# Nanobody mutants at the surface of an HxlR family transcriptional regulator

The nanobody covered a surface of the HxlR family regulator built from helices, strands and loops, where hydrophobic patches lay among acidic side chains.

Target sequence: MSGTFELDHSRCPIEKTMHVIGGKWTFMILRDLFYGPKRFGELQNSLKGISPRTLSIRLKELEHEGIVLREIYSEIPPHVEYSLTEKGLSLRPIFDAMKNWGNAWDVLEMAEKK

Starting nanobody: QVQLVESGGGSAQPGGSLRLSCAVSGSLSGLYRAGWFRQAPGKQRELVARIYVEYGIANYADSVKGRFTISRDNGWNTVYLQSNSLKPEDSAVYYCNVAKFIRGEASVDHYWGQGTQVTVSS

The predicted pose of the binder on its target:
Amino acid sequence: MSGTFELDHSRCPIEKTMHVIGGKWTFMILRDLFYGPKRFGELQNSLKGISPRTLSIRLKELEHEGIVLREIYSEIPPHVEYSLTEKGLSLRPIFDAMKNWGNAWDVLEMAEKK
Amino acid sequence: QVQLVESGGGSAQPGGSLRLSCAVSGSLSGLYRAGWFRQAPGKQRELVARIYVEYGIANYADSVKGRFTISRDNGWNTVYLQSNSLKPEDSAVYYCNVAKFIRGEASVDHYWGQGTQVTVSS
């Protein structure tokens, strides 16, 4: 009878989180959405170098995971906005910790002041 | 659930002002956004103003920018629309709306009031 826990990488909570929000562009999309709702073009302009196809795929993945809310407005012209769901907003403590760490150790801030 | 009751509508002269109120009752758990929409006869319902709970950011239709202001009390039990410099084009039924997150889904539930008529003399 097993009296010990079997370690399994597929059960690691951090690894599960990284499977959902990890990746070059996913983190940057979420970062931007913490500042409020964004249209597709606003995200694309902020995320220099992202292709429209890649951005669309990442947003669809985040929507499927219940992290991003996609809303269509029937105004003229019609437009689409992306924002964070309640689940997406619950990631804020993680992003706050990353910002705090980056600020505490950010030597790049001096280089950007040129 | 959430129930919405609008008040403060009525008649105004061009250049006049009206303050619309929306009483919000019921569970406010998961409240995401509140807003005002309007519908004139023969036209589709259109957004007038909205305000996001998390950010406090407000957005306005271009046709009302600088004239209308959305606000709310601290508890989100009342949402207001201060409508200044009214024009005949502002005549419509005004509806209060709230959106609540649906737990575990990438979507929101919308709740609507019955509407209040605003009529601006031509």

All structures and effects described here came from computation, and none was measured experimentally. Residues are numbered sequentially along each chain, without an antibody numbering scheme.

Initially, CDR1 lay against target strand residues L69, E71, Y73 and S83. CDR2 covered the target's L33–P37 segment and reached Y73, E81, L89 and R92, while CDR3 met target E63, G66, T85, E86 and L89. Every mutation was in the nanobody. Each mutant was built on and compared with the reference, the best design up to that point.

## R103S/E105W

In CDR3, R103 grazed target E86 and E105 grazed target T85. For this binder, R103S/E105W was predicted to hinder binding. The mutant could not be placed reliably, so neither the cause nor each mutation's share was clear. The starting design remained the reference.

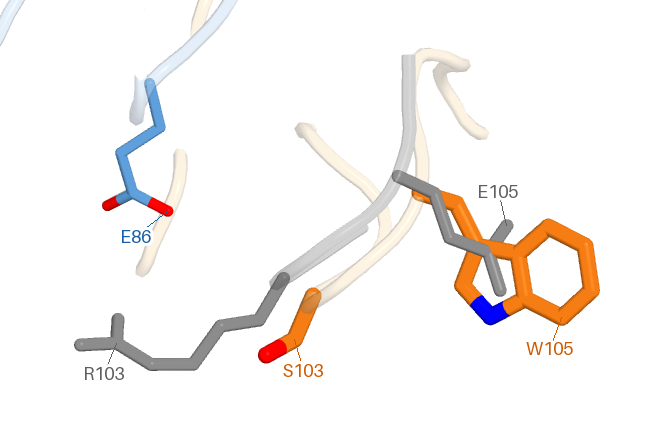
R103S/E105W near target E86, with old side chains gray, new ones orange and target residues blue. Each close-up shows one of several predicted models, with close polar atoms joined by dashes; the text follows the consensus of the predictions, so the two can differ.

## G30S

G30 in CDR1 made only marginal contact with target E86. G30S was computed to be favorable for binding and entered the reference. The serine formed a hydrogen bond to E86, suggesting that a small hydroxyl donor suited the carboxylate that glycine had left unengaged.

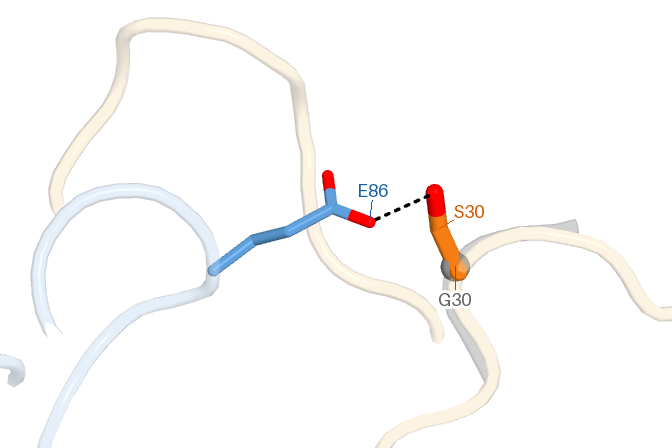
G30S beside target E86.

## Y32H

Y32 in CDR1 rested on target L69 and hydrogen-bonded to target E71 and S83. Y32H was expected to leave the strength of the complex about unchanged and was not retained. The shorter histidine only brushed these residues, and binder R50 lost its hydrogen bond to target Y73. Those interactions apparently contributed little overall.

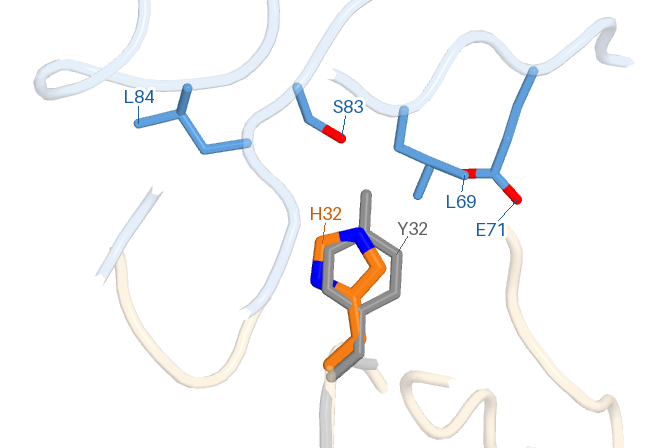
Y32H with target L69, E71, S83 and L84.

## S30T/Y55L

S30 hydrogen-bonded to target E86. Y55 in CDR2 bonded to the backbone of target L33 and lay against F34, Y35, G36, P37 and L89. The pair was predicted to hinder binding and was dropped.

Threonine made no stable contact, and leucine kept only target F34 and L89. Binder I57 gained target Y35, but binder R50 and A106 lost packing on target Y73 and E63, respectively. The loss of either hydrogen bond could have contributed.

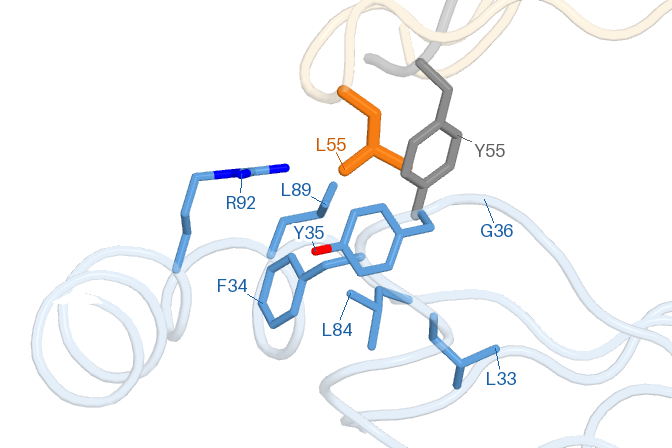
Y55L among target L33–G36, L84, L89 and R92.

## F101V

F101 in CDR3 packed against target T85, E86 and L89. F101V was strongly unfavorable for predicted binding and was discarded. No dependable binding mode emerged. Valine, although hydrophobic, was probably too small to span the patch covered by the ring.

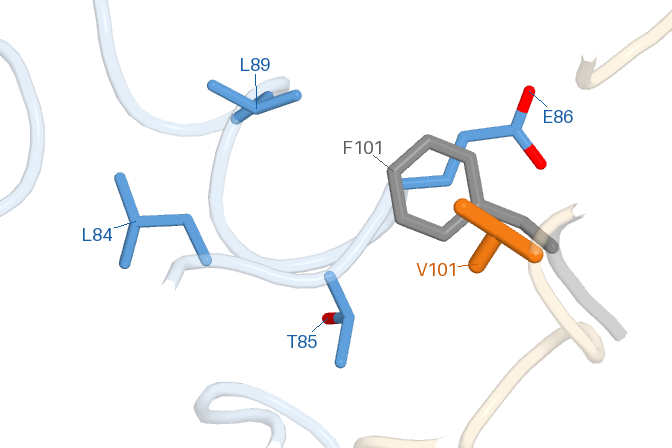
F101V laid onto the earlier design's pose, with target L84, T85, E86 and L89.

## Y32H/E54Y

Y32 contacted target L69, E71 and S83, while E54 in CDR2 lay on target L89 and formed a salt bridge with target R92. Y32H/E54Y was expected to strengthen the complex, and both mutations joined the reference.

H32 kept the packing on L69, and Y54 packed on L89 while hydrogen-bonding to R92. New contacts paired binder R33 with target Y73, framework L47 with target E75, and binder Y55 with target S83; binder R50 lost its hydrogen bond to Y73. Since Y32H alone had been neutral, E54Y was the likelier source of the gain, perhaps because a ring covered the leucine better while keeping a polar link to the arginine.

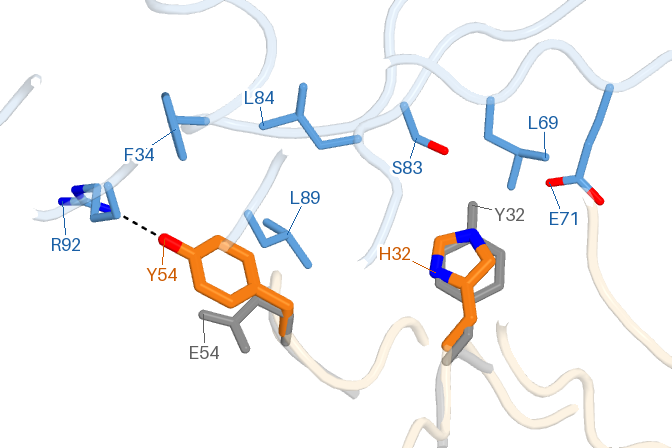
Y32H/E54Y with target F34, L69, E71, S83, L84, L89 and R92.

## R33E

R33 in CDR1 formed a salt bridge with target E71 and leaned on target Y73. For this binder, R33E was predicted to hinder binding, and arginine was kept. The nanobody adopted a different pose, with E33 paired to target R92. Repulsion from E71 plausibly disfavored the original arrangement.

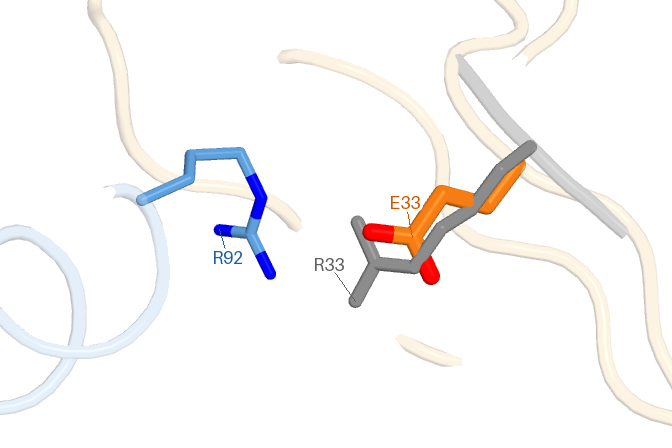
R33E near target R92, with the old binder laid onto the new pose.

## S30R/Y55A

S30 bonded to target E86, and Y55 bonded to the backbones of target L33 and L84 while covering F34–P37 and S83. The combination was computed to be highly unfavorable for binding and was set aside.

R30 rested on E86 without a salt bridge, and A55 scarcely reached target Y35 and G36. Binder Y54 picked up the target's L33 backbone, F34 and G36, while binder H32 lost target L69. Removing the tyrosine ring was a plausible cause, though the two mutations were not separated.

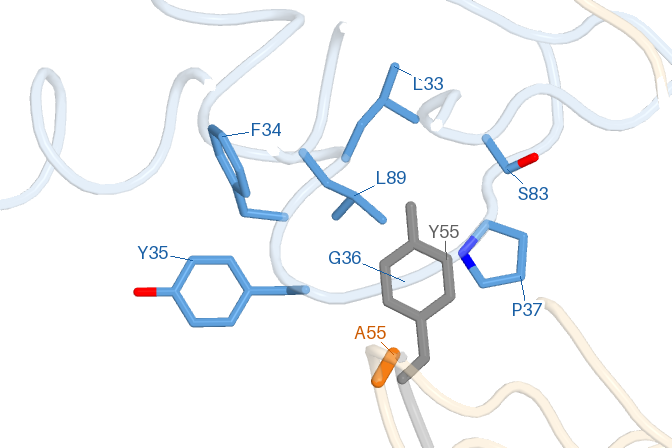
Y55A with target L33–P37, S83 and L89.

## L28T

L28 in CDR1 had no persistent contact with the target. L28T was expected to strengthen the complex and was carried forward. Threonine likewise made no lasting contact, so the interface did not explain the gain.

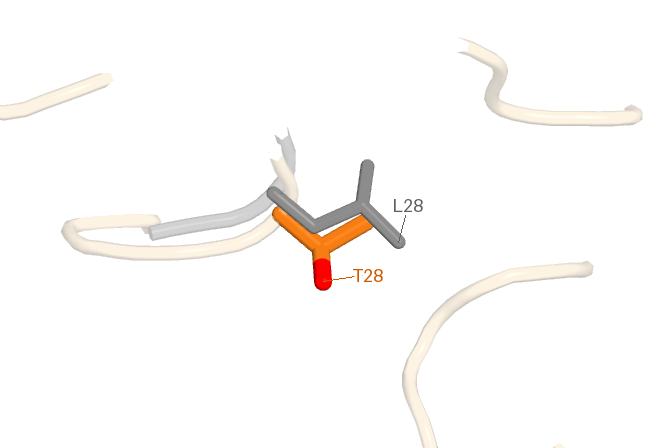
L28T, with no target residue close enough to be drawn.

## Y55N

Y55 covered target L33–P37 and S83 and hydrogen-bonded to the backbones of L33 and L84. Y55N was predicted to hinder binding severely and was not adopted. Asparagine made only a hydrogen bond to the backbone of target Y35. Binder Y54 gained target G36 but lost its bond to target R92, and binder R50 formed a salt bridge with target E81. A small polar group apparently could not replace the ring's broad coverage.

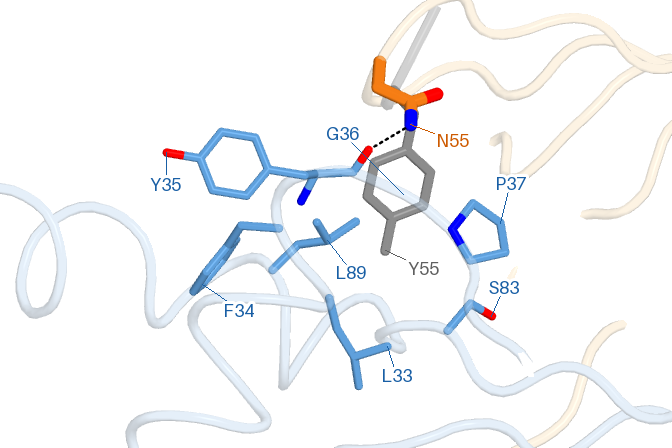
Y55N with target L33–P37, S83 and L89.

## R33D/Y55L

R33 engaged target E71 and Y73, and Y55 occupied the site between target L33–P37 and S83–L84. The double mutation was markedly unfavorable for modelled binding, and the reference stood. The model found no convincing placement. An acid near E71 and the missing tyrosine could each have been responsible.

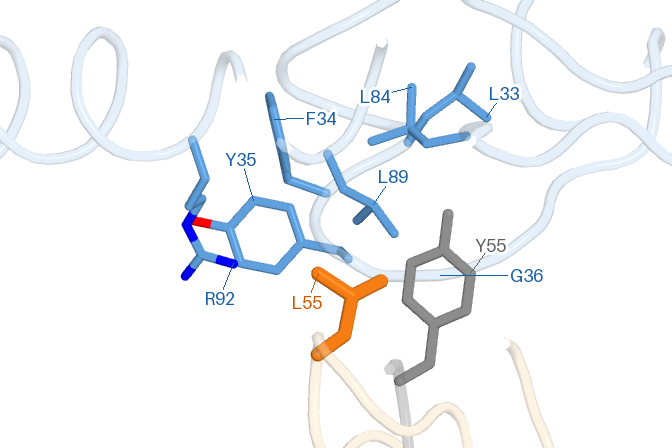
Y55L with target L33–G36, L84, L89 and R92.

## F101Y

F101 lay across target T85, E86 and L89. F101Y was expected to leave binding essentially unchanged, and phenylalanine stayed. Tyrosine kept T85 and E86, lost L89 and hydrogen-bonded to the backbone of target L84, while binder V108 gained packing on target L69. Together with F101V, this suggested that the ring mattered and the hydroxyl was optional.

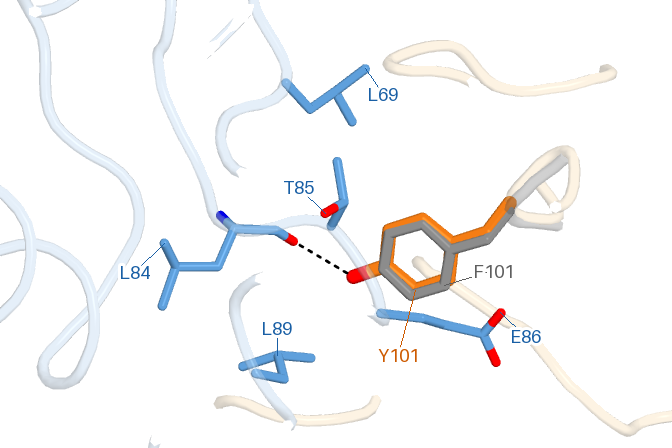
F101Y with target L69, L84, T85, E86 and L89.

## V108Y

V108 in CDR3 touched target L69 and E71 only lightly. For this binder, V108Y was predicted to hinder binding greatly, and it was discarded. Tyrosine packed on both residues and hydrogen-bonded to E71, so the added contacts did not account for the result. Crowding near binder H32 and R33, which used the same target residues, was one possibility.

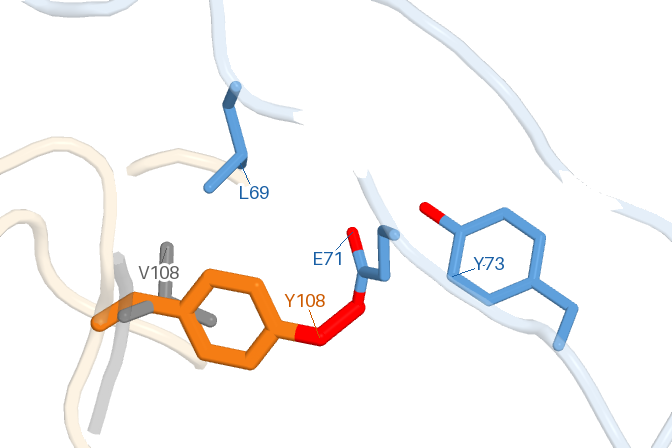
V108Y with target L69, E71 and Y73.

## Y54R

Y54 packed on target F34 and L89 and hydrogen-bonded to target R92. Y54R was computed to be unfavorable for binding and was not kept. Arginine retained L89 but left F34 and R92, forming a salt bridge with target E86. Binder Y55 gained L89 as binder F101 lost it. As with glutamate earlier, a salt bridge seemed to be worth less here than aromatic packing.

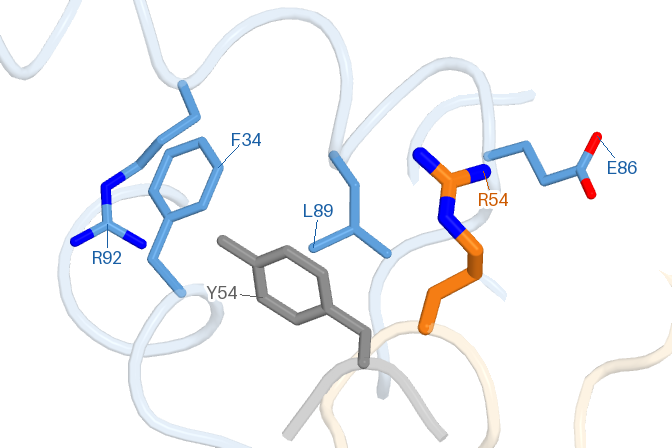
Y54R with target F34, E86, L89 and R92.

## Y55L

Y55 joined packing on target L33–P37 and S83 with hydrogen bonds to the target backbone. On its own, Y55L was expected to weaken the complex substantially, and tyrosine was retained. No well-defined pose was obtained. Hydrophobicity alone appeared insufficient, and this mutation could have contributed to both earlier pairs containing it.

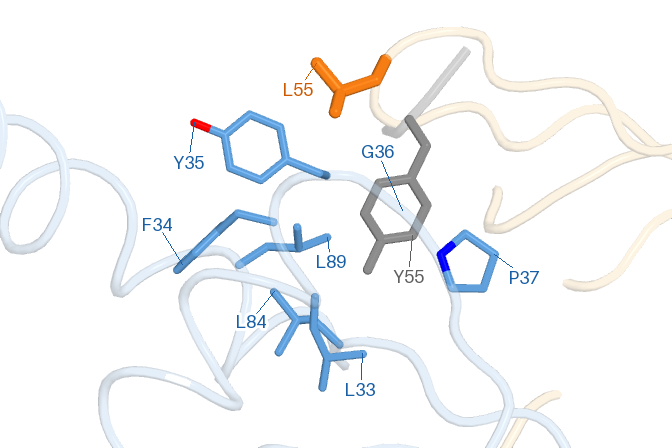
Y55L with target L33–P37, L84 and L89.

## Y55M

The ring of Y55 lay on target L33–P37 and S83, with hydrogen bonds to the L33 and L84 backbones. Y55M was predicted to hinder binding sharply and was passed over. Methionine merely skimmed target F34 and R92. Binder H32 lost target L69, and binder R50 gained a salt bridge with target E81. A flexible chain presumably supplied neither the flat surface nor the hydroxyl of tyrosine.

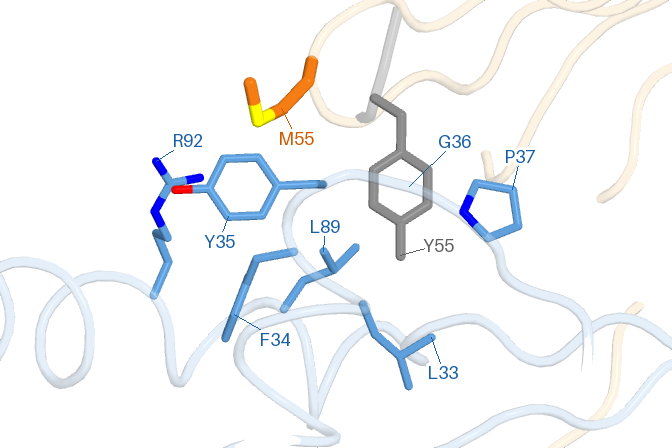
Y55M with target L33–P37, L89 and R92.

## R33S

R33 formed a salt bridge with target E71 and both packed on and hydrogen-bonded to target Y73. R33S was very unfavorable for predicted binding, leaving the reference unchanged. Serine held no stable contact. Binder R50 and H110 formed hydrogen bonds to Y73 and E71, respectively, and binder F101 gained target L69 as binder H32 lost it. These shifts apparently could not replace the reach and charge of arginine.

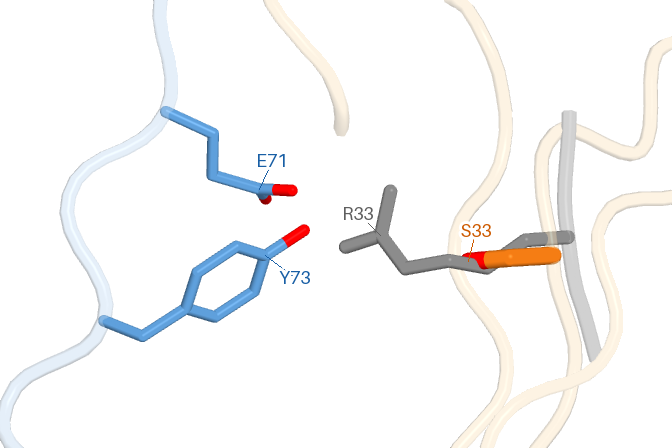
R33S with target E71 and Y73.

## Final design and target preferences

The best design carried L28T/G30S/Y32H/E54Y. Its predicted binding was far better than that of the starting nanobody, and its interface was modelled with moderate confidence.

Final nanobody: QVQLVESGGGSAQPGGSLRLSCAVSGSTSSLHRAGWFRQAPGKQRELVARIYVYYGIANYADSVKGRFTISRDNGWNTVYLQSNSLKPEDSAVYYCNVAKFIRGEASVDHYWGQGTQVTVSS

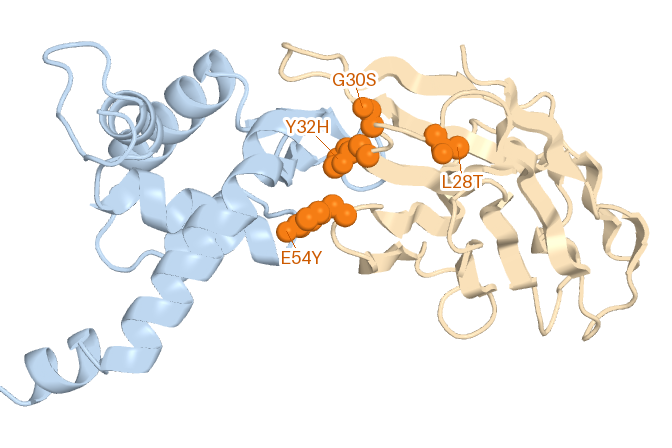
The final complex, with the target pale blue, the binder pale orange and side chains that differ from the start as orange spheres.

The predictions favored an interface carried by binder positions 33, 55 and 101. Position 33 called for arginine against target E71 and Y73. Position 55 called for tyrosine, covering target L33–P37 and bonding to the target backbone. Position 101 needed an aromatic ring over target T85 and E86, with phenylalanine and tyrosine about equal.

Further support came from binder serine 30 beside target E86 and binder tyrosine 54 among target F34, L89 and R92. Position 32 accepted tyrosine or histidine, and threonine was preferred to leucine at 28 for reasons the contacts did not reveal. Binder L47, R50 and Y52 also touched the target but were never varied.

The predictions argued against acidic or short side chains at binder position 33, non-aromatic ones at 55 and 101, arginine at 54 and tyrosine at 108. A new salt bridge or hydrogen bond did not by itself signal stronger predicted binding.